Designing a minibinder against the flagellar protein FlbD

This site on FlbD, a flagellar protein from Microbacterium, asks a binder to cover two kinds of surface at once. One is a largely hydrophobic helix face. The other mixes nonpolar side chains with charges and exposed backbone, which are costly to take out of water unless they get a partner.

The target sequence, possibly one domain of the protein: MITVTRLDHTRFAVNPDLVERIQESPDTTLHMIDGHVYVISESMDAVIDLIVTYRARVLSAAQAMTGVPITGESVDGRAEV

The starting 69-residue minibinder: SRKFVETYKRVFEENGISSENAEKLSQAFAMIDLKEHRKAGPMFPNLSEERQIRVFERQAKITVAMMNQ

Predicted structure:
Amino acid sequence: MITVTRLDHTRFAVNPDLVERIQESPDTTLHMIDGHVYVISESMDAVIDLIVTYRARVLSAAQAMTGVPITGESVDGRAEV
Amino acid sequence: SRKFVETYKRVFEENGISSENAEKLSQAFAMIDLKEHRKAGPMFPNLSEERQIRVFERQAKITVAMMNQ
Repeated sequence: MITVTRLDHTRFAVNPDLVERIQESPDTTLHMIDGHVYVISESMDAVIDLIVTYRARVLSAAQAMTGVPITGESVDGRAEV
Repeated sequence: SRKFVETYKRVFEENGISSENAEKLSQAFAMIDLKEHRKAGPMFPNLSEERQIRVFERQAKITVAMMNQ
């Protein structure tokens, strides 16, 4: 889940896995896979950063739970040097 | 989800992950998704089975792409 803000300043959680597309025209809109559209105050770039951070946390959590090596996602792939 | 685990495992195996690790990872992602699903409200359960499976396929492919970076 990521937390975003409506134009009336109320906050709500959205599952990024259910977001079909993000538009900025000029307000940011989240187009959900069921056809719902949310207008939010965060910029498109801010939402993308929230989603990337969320997905990285999910991947790290799955690695920690299983001990399965995960390659290619390391933010400091130079750590082994 | 059984559909979640089956879909994730299939995508992981298609992308060269061993069946043992594909099973472990798929179960772990299913546990995380179940926890997040409780917070998301009714949208996902009201999707058709075909659309639910497509959501899972999309996420599994994104996960593989992140693992290969």

Nothing here is measured: the structures are predicted, and a computational model judges each change in binding.

At the start, binder helix 2 lays A28, F29, M31 and I32 against the target helix around V58, A62 and M65. Binder helix 3 brings M43 and F44 to target L18, and helix 4 runs past target D17, R55 and L59. Each candidate is made from, and compared with, the best design so far, which I call the template.

The first candidate, N68->E, ranks higher than the start. Binder N68, at the end of helix 4, only grazes target T71 and G72, and the glutamate has no stable partner in this model. Elsewhere, binder H37 gains a hydrogen bond to target N15 and packing on target L18, while binder R58 is no longer near the like charge of target R55. Some packing on target M1 and L59 is lost. Any benefit therefore looks indirect. This becomes the template.

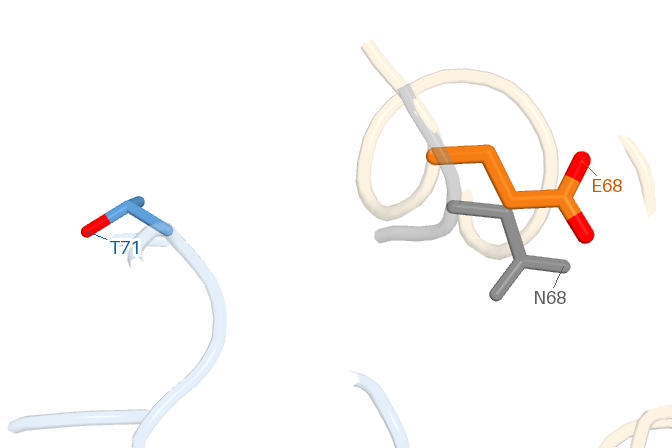
Binder N68->E beside target T71, with the old side chain gray, the new one orange and the target blue. Here and below, any dashes link polar atoms that lie close in one sampled model; the discussion ignores those that don't recur across predictions.

F29->L with K39->R is predicted to be harmful. Binder F29 spans target V58, L59 and A62, whereas the smaller leucine reaches only A62 here. Binder K39 rests on target M1, which the arginine merely brushes, and binder H37 leaves target L18. Thinner packing may explain the result, but neither substitution can be blamed alone. The template stays.

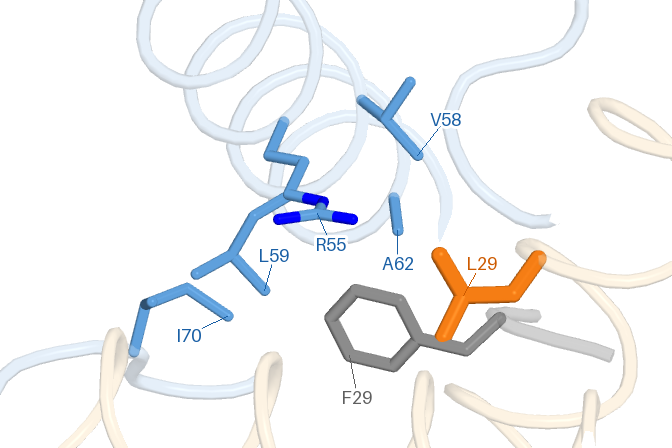
Binder F29->L among target R55, V58, L59, A62 and I70.

Combining D33->L, K39->R and T63->D gives a far poorer predicted binder. At binder position 33, leucine trades a salt bridge with target R55 and repulsion from target D17 for contact with target V58. Binder D63 forms a salt bridge to that arginine, where threonine made a hydrogen bond. These exchanges look reasonable, but binder R39 loses target M1, and binder H37 and M43 both come off target L18. The wider loosening may be the cost, and the set is dropped.

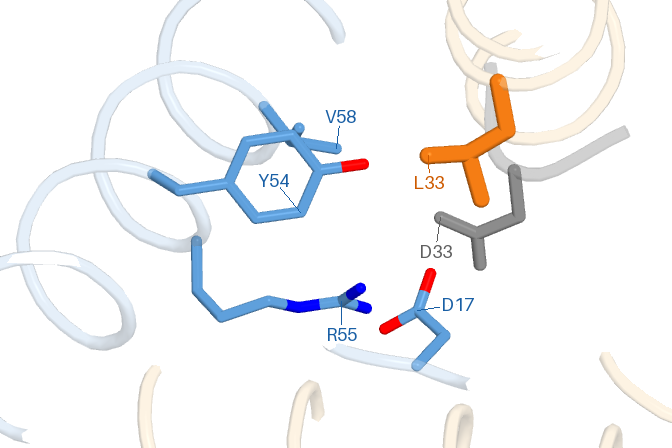
Binder D33->L with target D17, Y54, R55 and V58.

M31->L leaves the ranking about where it was. The binder's methionine lies against target M65, and the shorter, branched leucine hardly reaches it. That contact seems to contribute little, and the template keeps methionine.

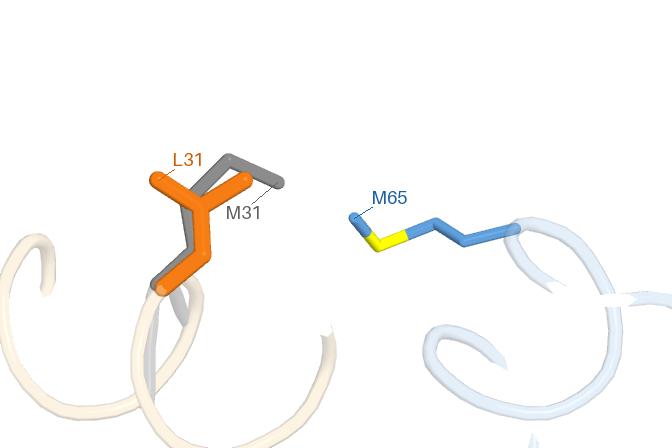
Binder M31->L next to target M65.

F44->A is expected to reduce affinity sharply. The binder's phenyl ring sits on target L18, and a methyl group cannot bridge the distance. Binder H37 and M43 lose that leucine too, and the histidine's hydrogen bond to target N15 goes. Since this is a lone substitution, it suggests that the ring supports a whole cluster of contacts. Binder F44 stays.

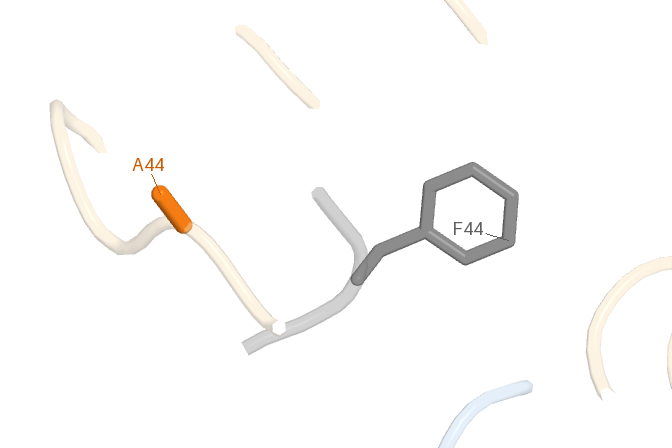
Binder F44->A, with the old binder laid onto the new pose and no target residue near enough to draw.

Together, F29->L, A30->V and D33->L are predicted to be helpful. Binder L29 holds target V58 and A62 while giving up L59, and binder V30 has no lasting target contact. Binder L33 again meets target V58, shedding both the salt bridge to target R55 and the repulsion from target D17. A nonpolar side chain may suit this border between charged and hydrophobic surface. Still, both leucines also appear in candidates that rank lower, so the credit belongs to the combination. All three enter the template.

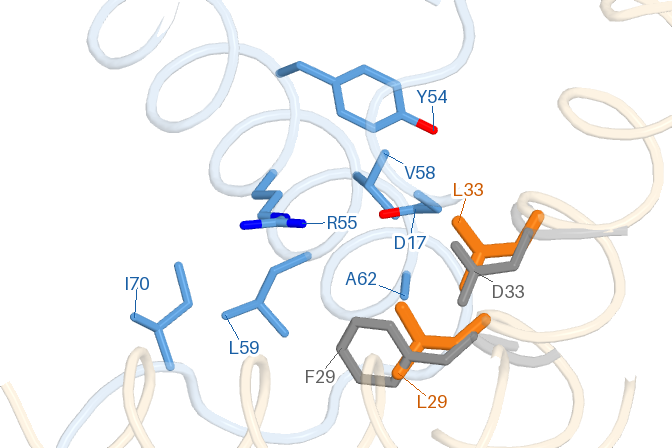
Binder F29->L and D33->L amid target D17, Y54, R55, V58, L59, A62 and I70.

With M31->F, predicted binding is essentially unchanged. Although larger, the ring only skims target M65, where the binder's flexible methionine makes fuller contact. As with leucine, weakening this contact has little effect, and the substitution is not kept.

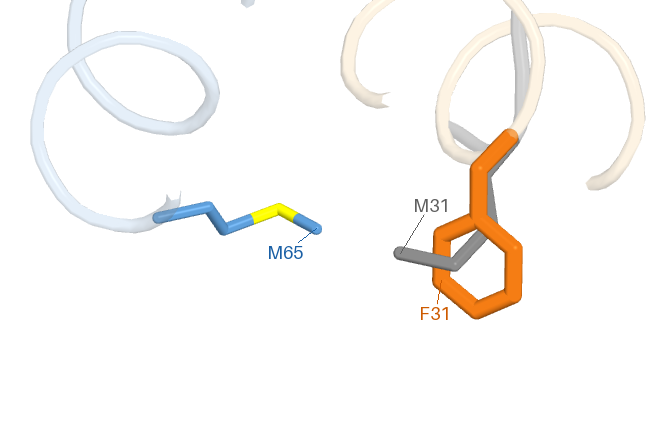
Binder M31->F next to target M65.

The candidate carrying N21->Y, L29->I and A40->V ranks far lower. Binder Y21 and V40 retain the old partners, target V68 and M1 respectively, but binder I29 loses target V58. Binder E36 also loses its hydrogen bond to the backbone of target M1 and its contact with target Y54, and binder L25 leaves target V68. Isoleucine and valine branch close to the backbone and could change how helix 2 seats, though the tyrosine cannot be cleared of blame. None is retained.

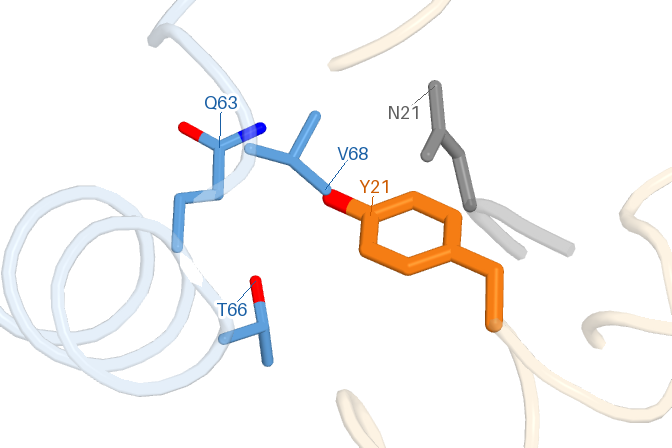
Binder N21->Y near target Q63, T66 and V68.

Pairing L47->F with E68->D is predicted to be very harmful. Binder L47, in a loop, touches target I33, and phenylalanine adds target L18. Binder E68 touches target V75 in the current template, a contact that aspartate lacks. Meanwhile, binder H37 shifts from target L18 toward M1 and N15, and binder E36 loses target M1 and Y54. The new ring may crowd an already occupied patch, so an added contact need not be a gain. The template is unchanged.

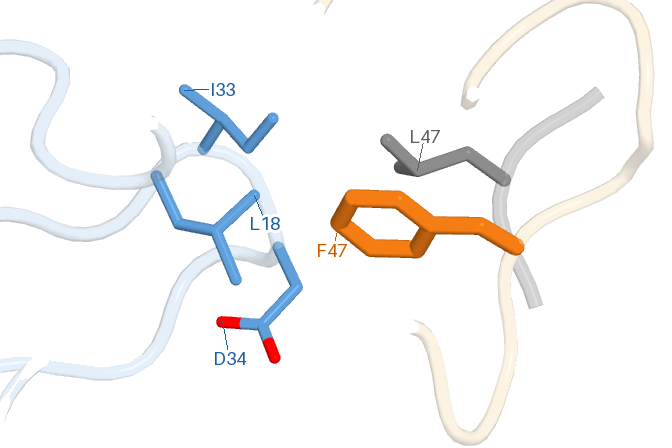
Binder L47->F with target L18, I33 and D34.

E68->D alone is predicted to be harmless, with no real gain. The shorter binder side chain again loses target V75, so that contact appears dispensable. This points to L47->F as the likely source of the previous drop. The template keeps its glutamate.

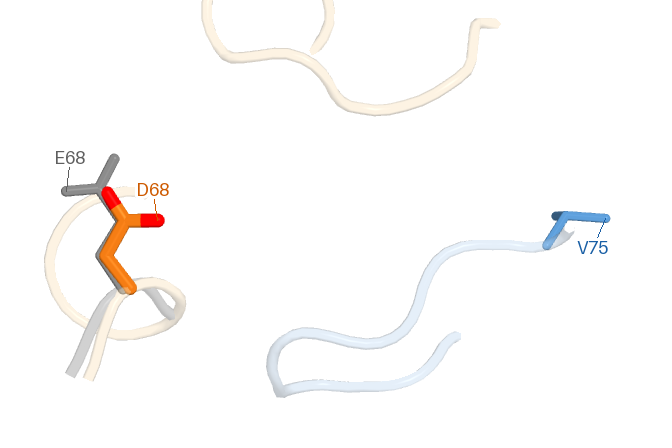
Binder E68->D beside target V75.

K39->R together with P45->F is expected to enhance affinity. Binder R39 lies on target M1 as the lysine did, and neither proline nor phenylalanine at binder position 45 holds a target contact. The contacts do not explain the gain. Replacing proline could alter the backbone preferences of helix 3, but neither substitution is tested alone. Both join the template.

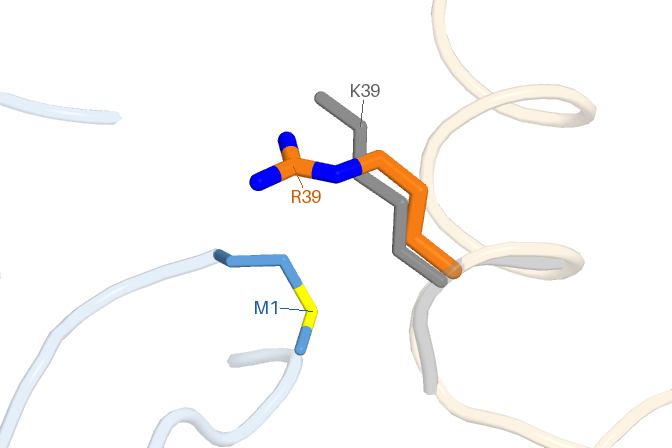
Binder K39->R beside target M1.

I62->V ranks about level with the template. Both binder side chains lean on target R55, so the extra carbon of isoleucine seems unnecessary. Binder T63 picks up target L59 and binder R58 moves away from target R55, without net benefit. Isoleucine stays.

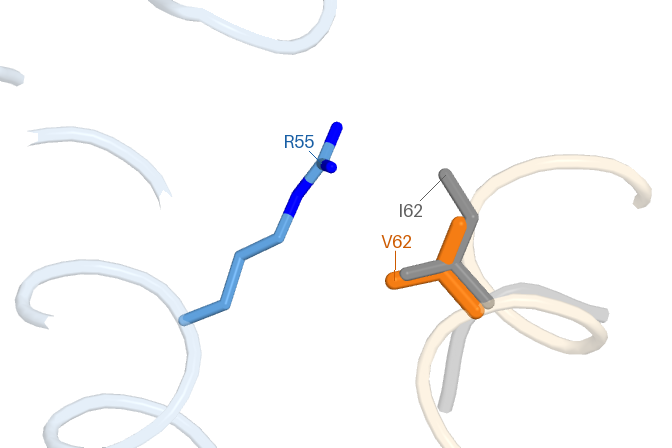
Binder I62->V against target R55.

M43->Q, L47->Y and M66->L make a poorer predicted binder. Binder M43 nestles among target L18, M32, I33 and D34, whereas the more polar glutamine only grazes L18 and D34. Binder Y47 exchanges target I33 for L18 and D34, and binder L66 keeps target R55 but loses A56 and L59. Hydrogen bonds to target D17 and the I33 backbone go, while one forms to the target V19 backbone. Losing the methionines' adaptable packing is a plausible cause, though not an isolated one. The set is discarded.

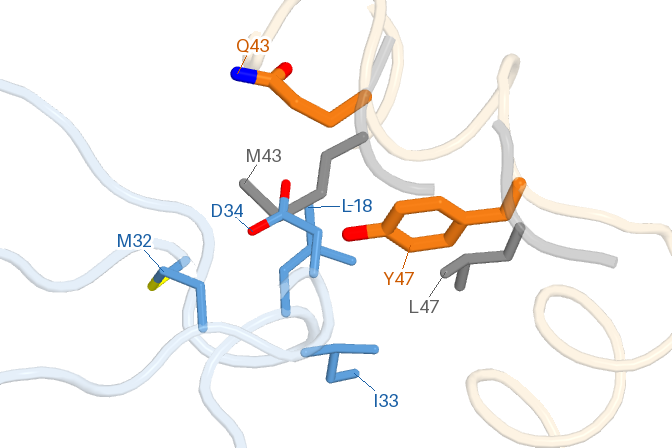
Binder M43->Q and L47->Y with target L18, M32, I33 and D34.

R58->L is expected to leave affinity much the same. It removes a positive binder charge from near target R55, but the leucine finds nothing to hold. The repulsion may be weak, or its relief may be offset by an unpartnered hydrophobic group. The arginine remains.

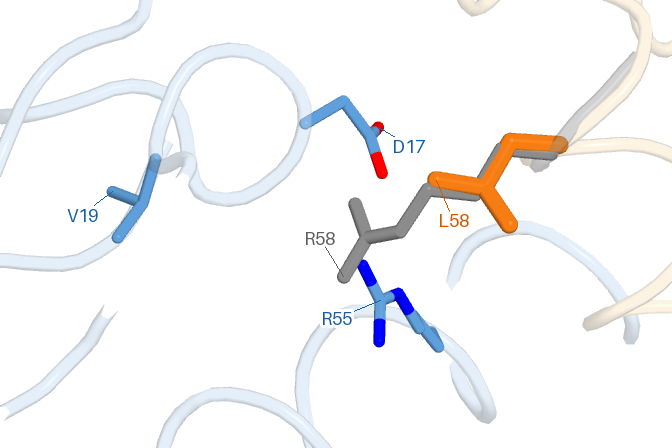
Binder R58->L near target D17, V19 and R55.

For E36->Q, the prediction is neutral. The binder's glutamine preserves both the hydrogen bond to the backbone of target M1 and the packing against target Y54. Reach and hydrogen bonding apparently matter more here than charge. The template keeps glutamate.

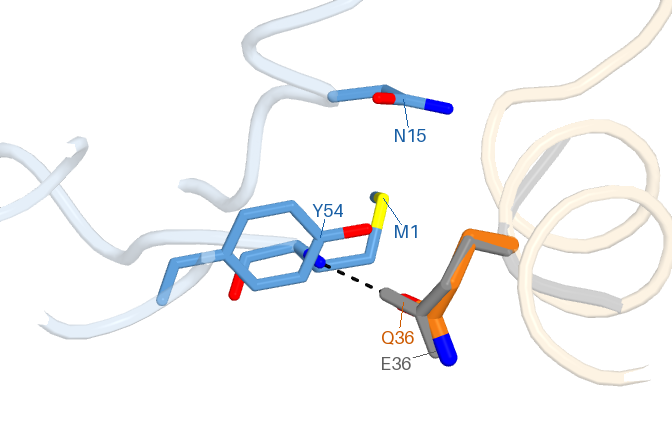
Binder E36->Q with target M1, N15 and Y54.

F44->P ranks far below the template. Proline fails to contact target L18, binder H37 and M43 lose it as well, and the methionine also leaves target M32. Binder F45 moves onto target L18 but does not rescue the design. Proline may disturb the helix, yet alanine also fares badly, so loss of the ring is the simpler shared explanation. Phenylalanine is kept.

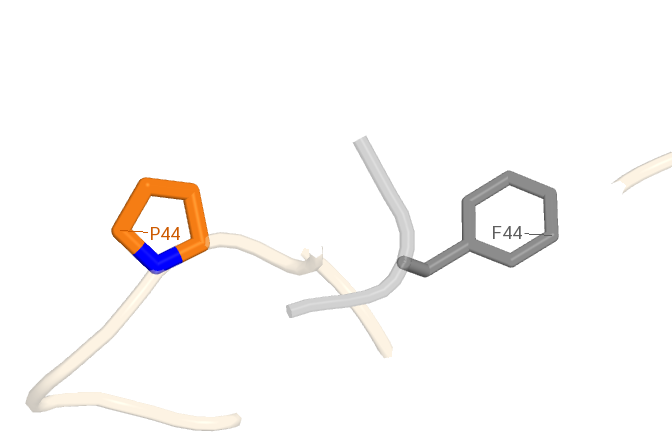
Binder F44->P, with the old binder overlaid on the new pose and no target residue close enough to show.

N21->S makes no appreciable difference to predicted binding. The binder's serine touches target V68 just as asparagine does, suggesting that a small side chain is enough there. The template stays as it is.

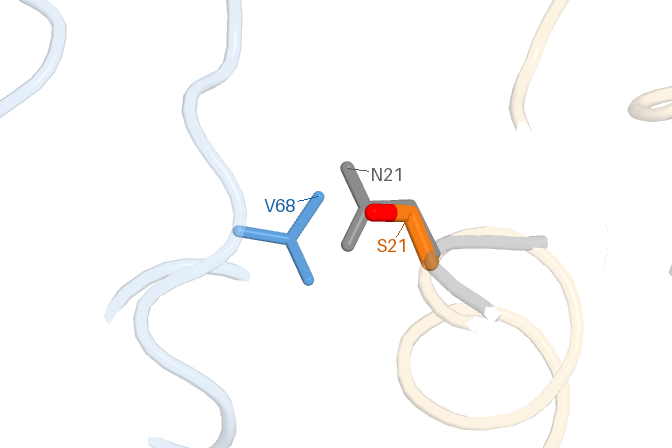
Binder N21->S beside target V68.

The best design overall carries N68->E, F29->L, A30->V, D33->L, K39->R and P45->F. It ranks far higher than the start, and its interface is predicted with confidence.

Its sequence: SRKFVETYKRVFEENGISSENAEKLSQALVMILLKEHRRAGPMFFNLSEERQIRVFERQAKITVAMMEQ

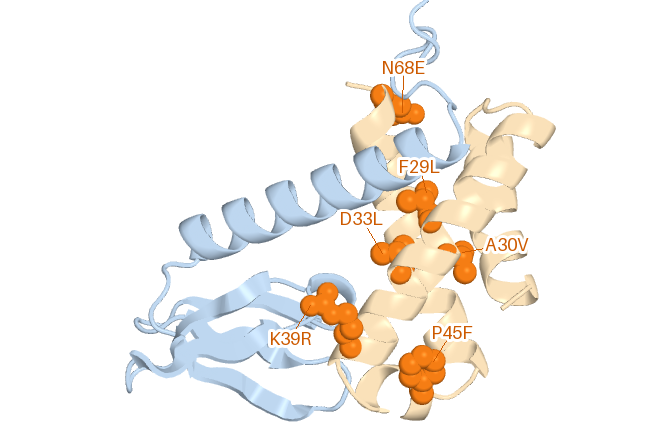
The whole final complex, with the target pale blue, the binder pale orange and side chains that differ from the start as orange spheres.

The predictions favor a binder that covers two hydrophobic patches. Around target L18 and I33, the clearest requirement is the ring of binder F44, accompanied by H37, a flexible nonpolar M43 and a modestly sized L47. Along the target helix from V58 to M65, they favor binder A28 and I32 with leucines at 29 and 33, the leucines being supported as a set with V30. Binder M66 and M67 extend the cover to target L59. At the polar edge, the best model has hydrogen bonds from binder H37, Q59 and R51 to target N15, D17 and the I33 backbone, respectively. Either glutamate or glutamine at binder position 36 can serve the backbone of target M1.

Binder positions 21, 31, 58, 62 and 68 tolerate the single substitutions tried. What the predictions argue against most directly is replacing binder F44 with a small residue. With less certainty, because these changes come in groups, they also disfavor an aromatic at binder position 47, a polar residue at 43, and beta-branched side chains at 29 and 40.